Substitutions in a minibinder against the Tir chaperone

The target is the Tir chaperone of Citrobacter freundii.

Target sequence: MSSRSELLLERFAEKIGIGTISFNENRLCSFVIDEIYYISLSDTNDEYMMIYGVCGKFPTDNPNFALEILNANLWFRENGGPYLCYESGAQSLLLALRFPLDDVTPEKLENEIEVVVKSMENLYLVLHNQGITLENEHMKIEEISSNDNKHYYAGR

Starting binder: MSYQLRLMLRYFEERARNPRLTVKDFLRRVVEKIEASEEPSEEQKRNKPFFEAVVSSPSSSSSSSSAALRKRLRPLQ

The two are predicted to dock like this:
Amino acid sequence: MSSRSELLLERFAEKIGIGTISFNENRLCSFVIDEIYYISLSDTNDEYMMIYGVCGKFPTDNPNFALEILNANLWFRENGGPYLCYESGAQSLLLALRFPLDDVTPEKLENEIEVVVKSMENLYLVLHNQGITLENEHMKIEEISSNDNKHYYAGR
Amino acid sequence: MSYQLRLMLRYFEERARNPRLTVKDFLRRVVEKIEASEEPSEEQKRNKPFFEAVVSSPSSSSSSSSAALRKRLRPLQ
Repeated sequence: MSSRSELLLERFAEKIGIGTISFNENRLCSFVIDEIYYISLSDTNDEYMMIYGVCGKFPTDNPNFALEILNANLWFRENGGPYLCYESGAQSLLLALRFPLDDVTPEKLENEIEVVVKSMENLYLVLHNQGITLENEHMKIEEISSNDNKHYYAGR
Repeated sequence: MSYQLRLMLRYFEERARNPRLTVKDFLRRVVEKIEASEEPSEEQKRNKPFFEAVVSSPSSSSSSSSAALRKRLRPLQ
């Protein structure tokens, strides 16, 4: 039996030509954009679509960071975009956006995903301007474990 | 009252009089005032990069995003 959110995902996948995409057993549909921006989709009682951008681990040892995030939320939320939140199970900073599933098109979903991606990009710019790089920032998640040698290429 | 909170309240007051006022337009004016200031405060200097980042927020994307997403998006399990 297909819900509105499942039908939306089906139409979205068809529109952009990515084959089959669906919710898993936890009602999450996850993908990465540009190998950097990790996105998860979920629905709420088949009434709203939720888009989560996973920004990185929240630096819980910095009390000023939480205050900076709350300040940023004033402006992100009022701009009609996603809001910042903390997911305690994975100690992750998230950008979250929701929209109602009434009369929604695949184009609407695509546009809202782009809003979240751009908001993640802007968040990284703001944090990097303050000298903050999150652990597990997805734009910097790489598998480098196979190289244990450290070489100095430019003379130290 | 903090500088960012005072600005937010001013934005809400102005938006009540002009419902088409966007955060981008408002913060663009704030940045311009900071740049015109001979002696900007430490709060203004500290917050200016953040305001500039919000001004560059995603509101100008075109429909070409569909083709870009096809090449950019990789499903996860």

Every structure and effect described here is computed, not measured.

Trial 1. What does the loop substitution S57Q do to the starting binder, the first incumbent?

Prediction: The modelled interaction is essentially unchanged. Neither version is placed reliably on the target, so there are no contacts to compare.

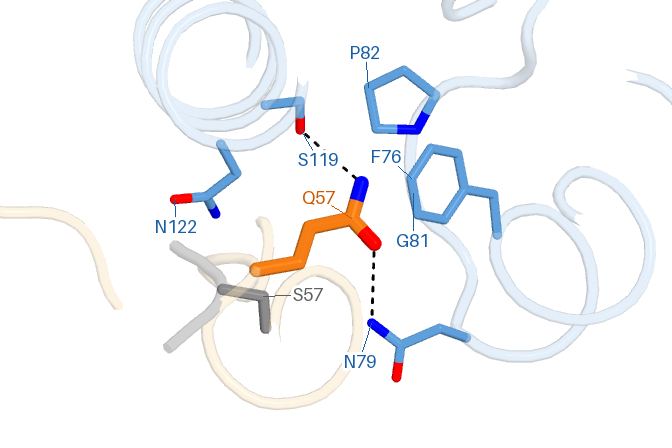
S57Q near target F76, N79 and P82, with the old side chain gray, the new one orange and target residues blue. In every panel, a dashed line is a polar contact in that particular model; the description keeps to bonds found in a majority of the models.

Trial 2. How does the binder fare with S61G/S66A, which removes two loop hydroxyls?

Prediction: It ties with the incumbent in silico. Its position on the target remains uncertain.

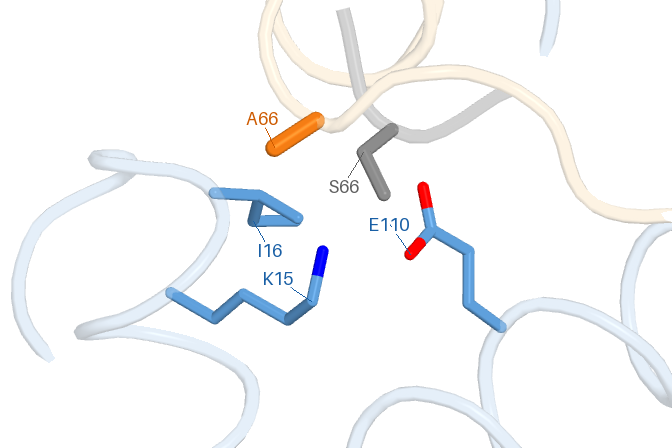
S66A with target K15, I16 and E110.

Trial 3. What about adding a hydroxyl to the binder's loop with A68S?

Prediction: Binding is expected to stay about the same. Again, no dependable arrangement emerges.

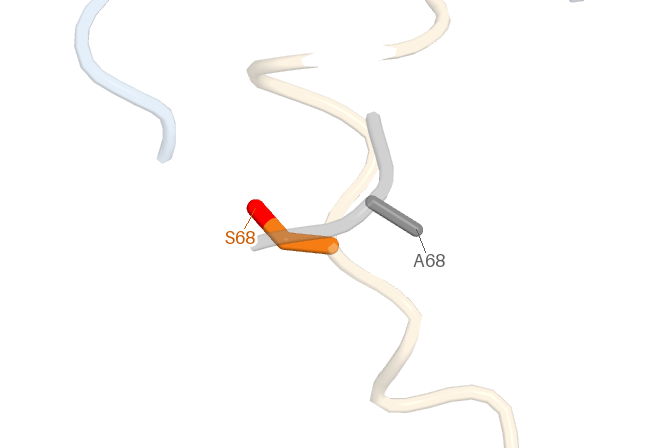
A68S, with no target residue near enough to draw.

Trial 4. What does S66A do alone?

Prediction: It makes no appreciable difference in silico. As in trial 2, the binder has no clear docking site.

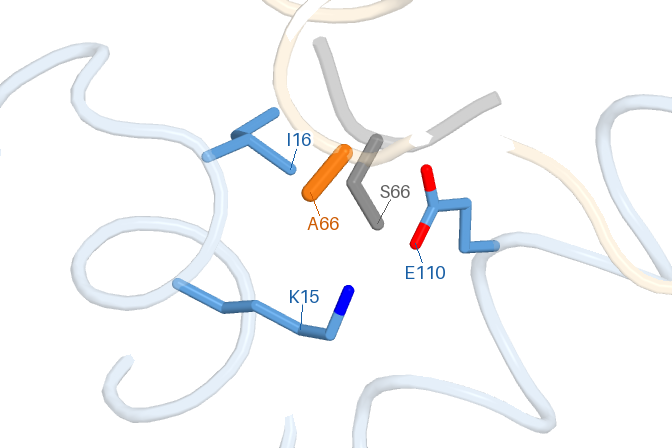
S66A beside target K15, I16 and E110.

Trial 5. How does Q4H, in the binder's first helix, compare?

Prediction: Modelled binding stays level. Exchanging the amide for an imidazole leaves the placement unresolved, and the unaltered starting design remains the incumbent.

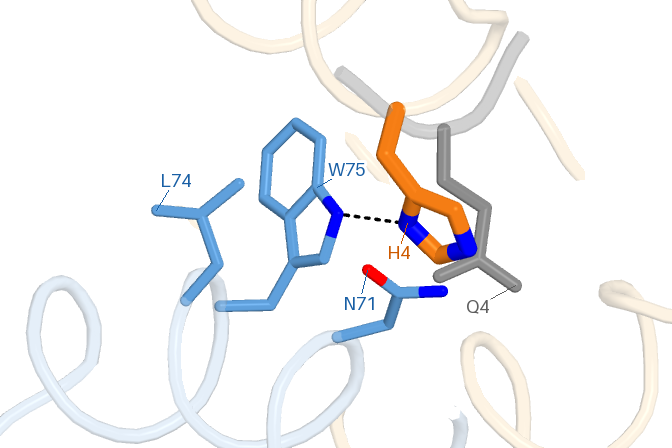
Q4H with target N71, L74 and W75.

Trial 6. What follows from F50W/S57Q, in the third helix and the loop after it?

Prediction: The variant is predicted to bind far better and becomes the incumbent. It now has a defined position, with binder W50 against target F65, I69, A72, L123 and L127, a hydrophobic patch suited to a broad indole ring. Binder Q57 lies against target F76, G81 and P82 and hydrogen-bonds to N79 and the P82 backbone. Since S57Q alone had no clear effect, tryptophan appears decisive, though glutamine may help once it is present.

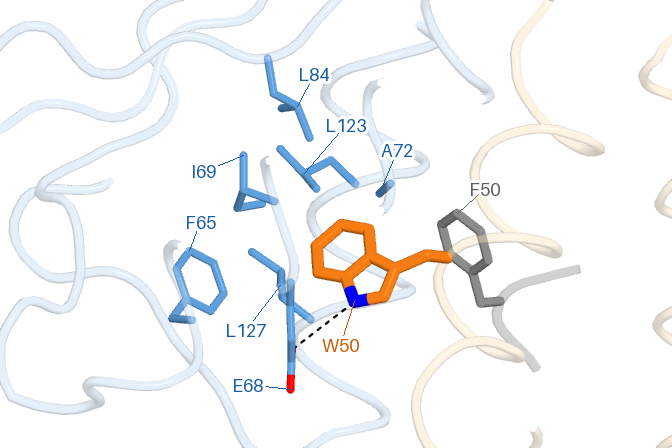
F50W among target F65, I69, A72, L123 and L127.

Trial 7. How does the incumbent respond to F51I/S66H, in the third helix and the loop?

Prediction: The modelled interaction gets far weaker. Binder F51 rests on target W75 and binder S66 only grazes target E110, whereas the variant cannot be placed reliably. Losing an aromatic partner for W75 is a plausible cause, but the two substitutions are not separated.

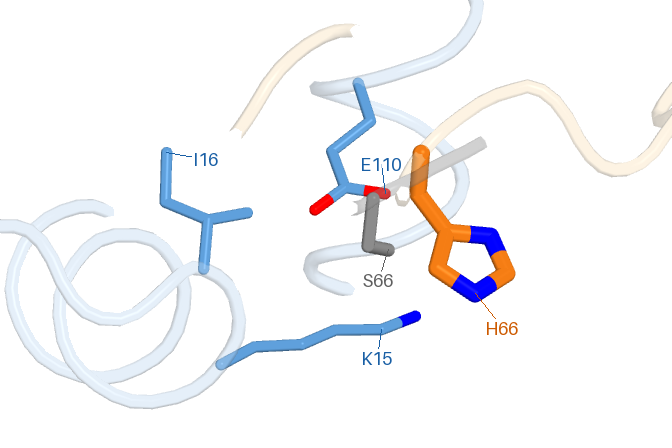
S66H with target K15, I16 and E110.

Trial 8. What is the effect of S66N/Q77K, in the loop and at the binder's C-terminus?

Prediction: The variant roughly matches the incumbent in silico and is not kept. Binder N66 meets target E114 instead of grazing E110, and binder K77 brushes target N24 where glutamine has no steady partner. Hydrogen bonds shift elsewhere without evident net benefit.

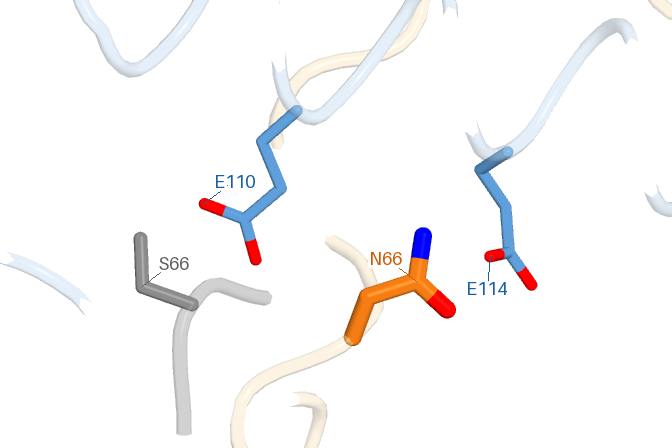
S66N near target E110 and E114, with the old binder superimposed on the new pose.

Trial 9. What happens when V54M lengthens a side chain in the third helix?

Prediction: This is a far poorer predicted binder. Valine touches target W75, F76 and N79, while methionine keeps only the last two. Among other shifts, binder V23 loses target N79. A compact, branched side chain probably fits here, and a longer one may displace its neighbours.

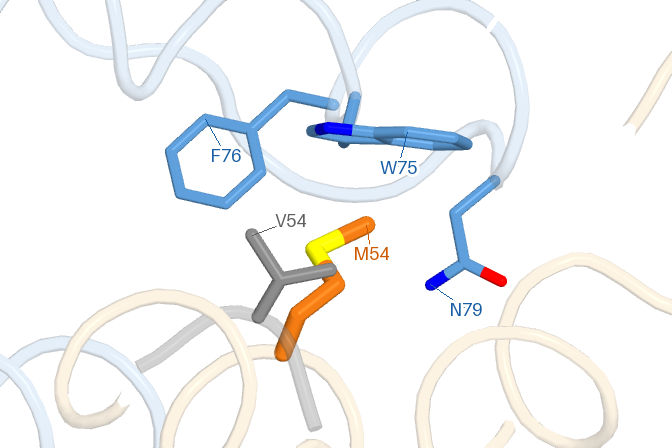
V54M with target W75, F76 and N79.

Trial 10. How does K24S/W50K, in the second and third helices, fare?

Prediction: It underperforms in silico by a wide margin. In the incumbent, K24 touches target N79 and W50 occupies the hydrophobic patch; the variant has no trustworthy placement. A charged lysine likely suits that patch badly, although K24S may share the blame.

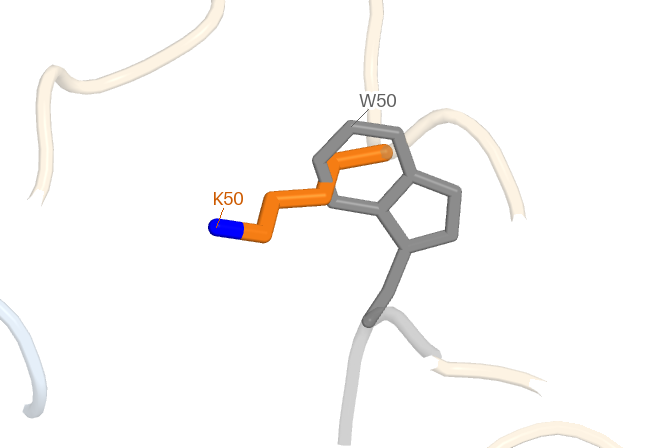
W50K, with the old binder superimposed on the new pose and no target residue near enough to draw.

Trial 11. What does M8L, an exchange of hydrophobic residues in the first helix, do?

Prediction: The variant is expected to be a weaker binder. Both side chains touch target W75, so the local contacts do not explain it. Elsewhere, binder Q4 and N47 lose their hydrogen bonds to target N71 while the loop gains others. Branched leucine may seat the helices differently from flexible methionine.

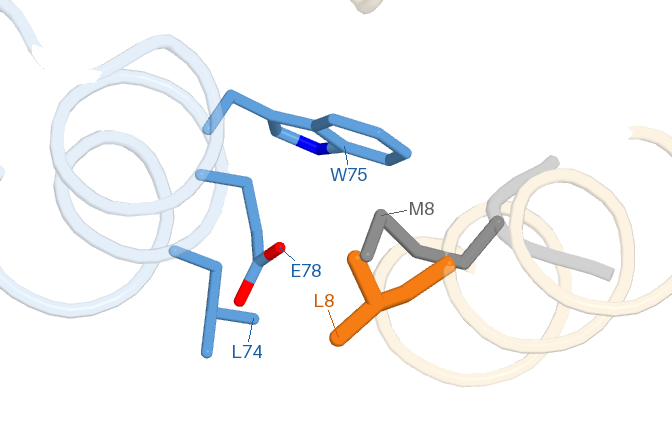
M8L with target L74, W75 and E78.

Trial 12. What comes of W50A/L76R, in the third helix and the binder's tail?

Prediction: The design is predicted to bind far worse. Its position becomes uncertain. Alanine removes the ring that covers the hydrophobic patch, and arginine puts a charge where binder L76 lies against target S30, F31 and Y38, its backbone hydrogen-bonded to that of S30. Either could be costly, though the result agrees with trial 10 in suggesting that W50 is an anchor.

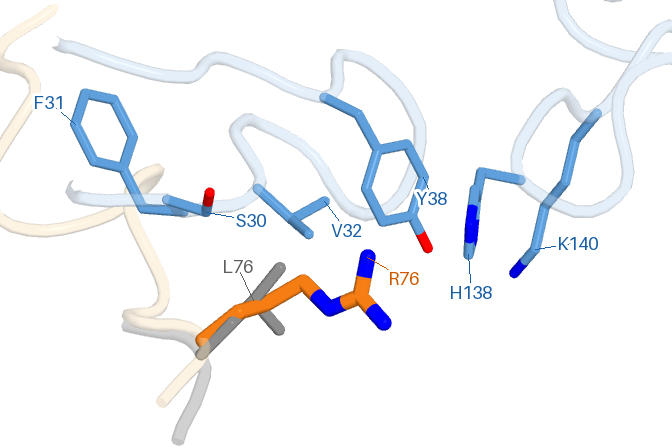
L76R with target S30, F31, V32 and Y38.

Trial 13. How does Q4H/Q57M, replacing two binder glutamines, compare?

Prediction: The modelled interaction gets weaker. Binder H4 keeps the hydrogen bond to target W75 and adds contact with L74, but loses the bond to N71. Binder M57 touches target F76, L95 and S119 without glutamine's hydrogen bonds to N79 and the P82 backbone. The lost polar contacts may explain the decline, which cannot be assigned to one position.

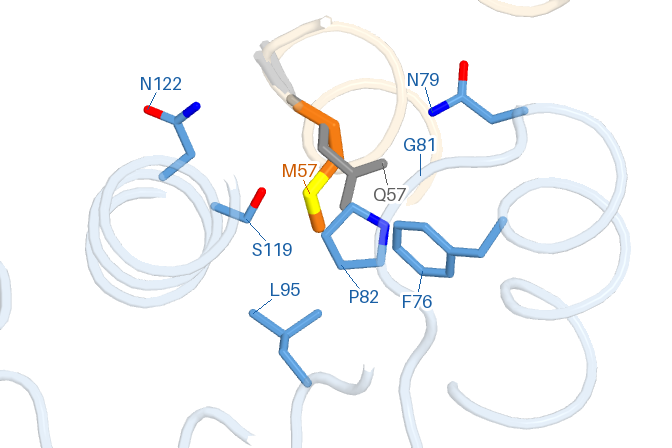
Q57M among target F76, N79, P82, L95 and S119.

Trial 14. What does F12R/A68S, in the first helix and the loop, do?

Prediction: It outperforms the incumbent in silico, and both substitutions are carried forward. Where binder F12 merely rests against target E78, R12 forms a salt bridge. Binder S68 just brushes target E110 and E114, where alanine has no steady contact. Elsewhere, binder M8 gains target L74 and E78. Charge pairing seems the likeliest cause, but F12R is not isolated, and A68S is tested alone only in a binder lacking a reliable placement.

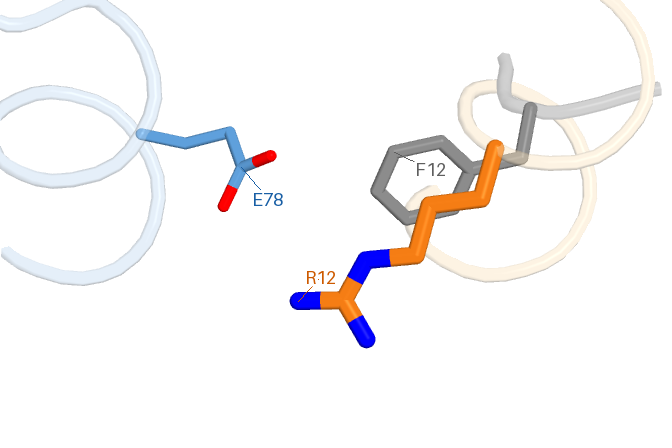
F12R with target E78.

Trial 15. With R12 in place, how does Q4H/M8L fare?

Prediction: The result is a poorer predicted binder. Binder H4 again lacks the hydrogen bond to target N71, as does binder N47. Binder L8 retains target W75 and E78 but loses L74. Together with trials 11 and 13, this suggests that the bonds to N71 matter, without showing how much Q4H itself costs.

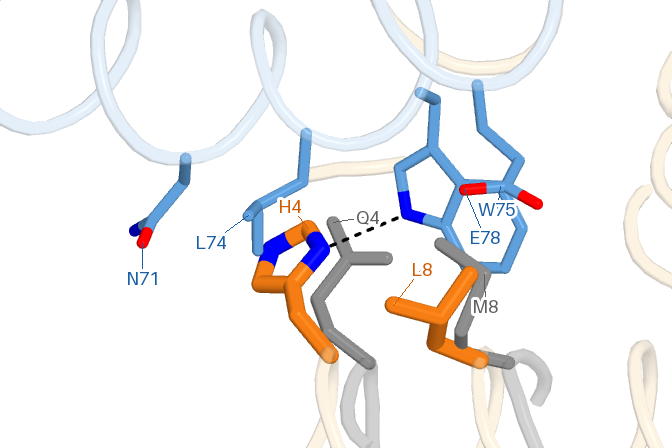
Q4H/M8L with target N71, L74, W75 and E78.

Trial 16. What happens when A67L enlarges a side chain in the binder's loop?

Prediction: Expected binding is about the same, so the incumbent stays. Alanine grazes target E114, whereas leucine lies against E110, N111 and E114. These partners are polar, and a hydrocarbon side chain presumably gains little by covering them.

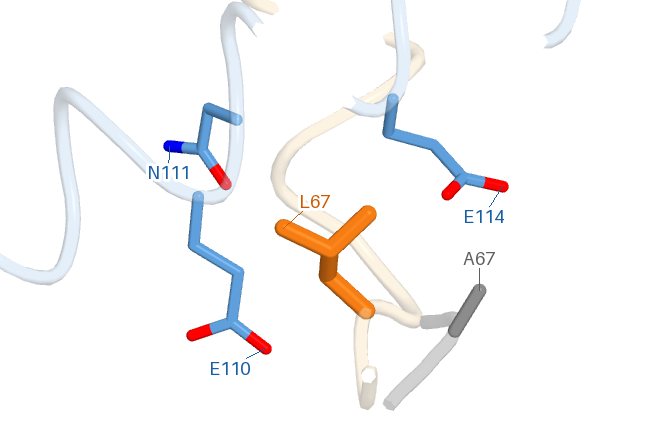
A67L with target E110, N111 and E114.

Trial 17. What is the effect of S60R in the same loop?

Prediction: The variant is expected to be a slightly stronger binder and becomes the incumbent. Serine only skims target K108, E112 and V115. Arginine forms a salt bridge with target E112, hydrogen-bonds to the G80 and R98 backbones and lies along L97 and V115, while its own backbone bonds to target K108 and N111. The gain may be small because ordering a flexible loop and stripping water from a charge both carry costs. Binder Q57 also loses its packing against target P82.

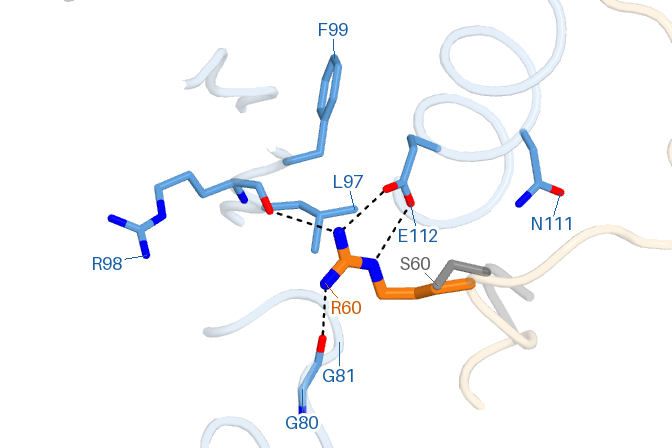
S60R among target G80, L97, R98, N111 and E112.

The best design overall carries F12R/F50W/S57Q/S60R/A68S. It is predicted to bind far better than the start, with moderate confidence in the modelled interface.

Final binder: MSYQLRLMLRYREERARNPRLTVKDFLRRVVEKIEASEEPSEEQKRNKPWFEAVVSQPSRSSSSSSASLRKRLRPLQ

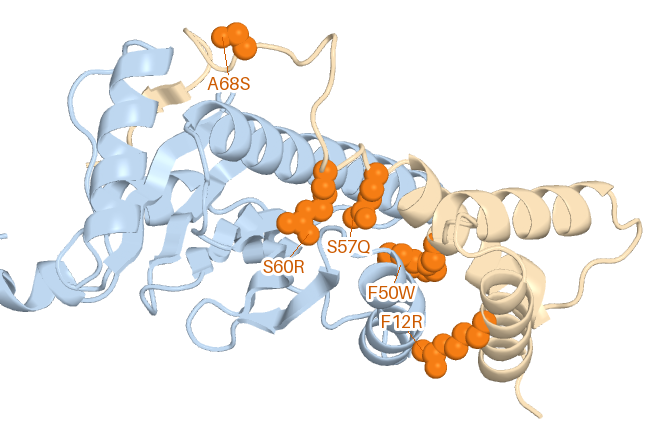
The final complex, with the target pale blue, the binder pale orange and side chains that differ from the start as orange spheres.

Against this target, the predictions chiefly favor tryptophan at binder position 50, seated on target I69, A72, F76, L123 and L127. Around target W75, they favor a flexible methionine at binder position 8, a compact valine at 54 and probably an aromatic ring at 51. Glutamines at binder positions 4 and 57 appear useful for hydrogen bonds to target N71 and N79. Arginine seems suited to binder position 12, opposite target E78, and adds a little at 60, opposite target E112. The binder's tail pairs with the target backbone at S30, V32 and D34, and keeping binder L76 beside target F31 and Y38 looks prudent, though it is never changed alone.

The predictions disfavor methionine at 54 and leucine at 8 and, on the evidence of paired substitutions, a small or charged residue at 50. They offer no clear reward for extra hydrophobic bulk at binder position 67, where the facing target surface is polar.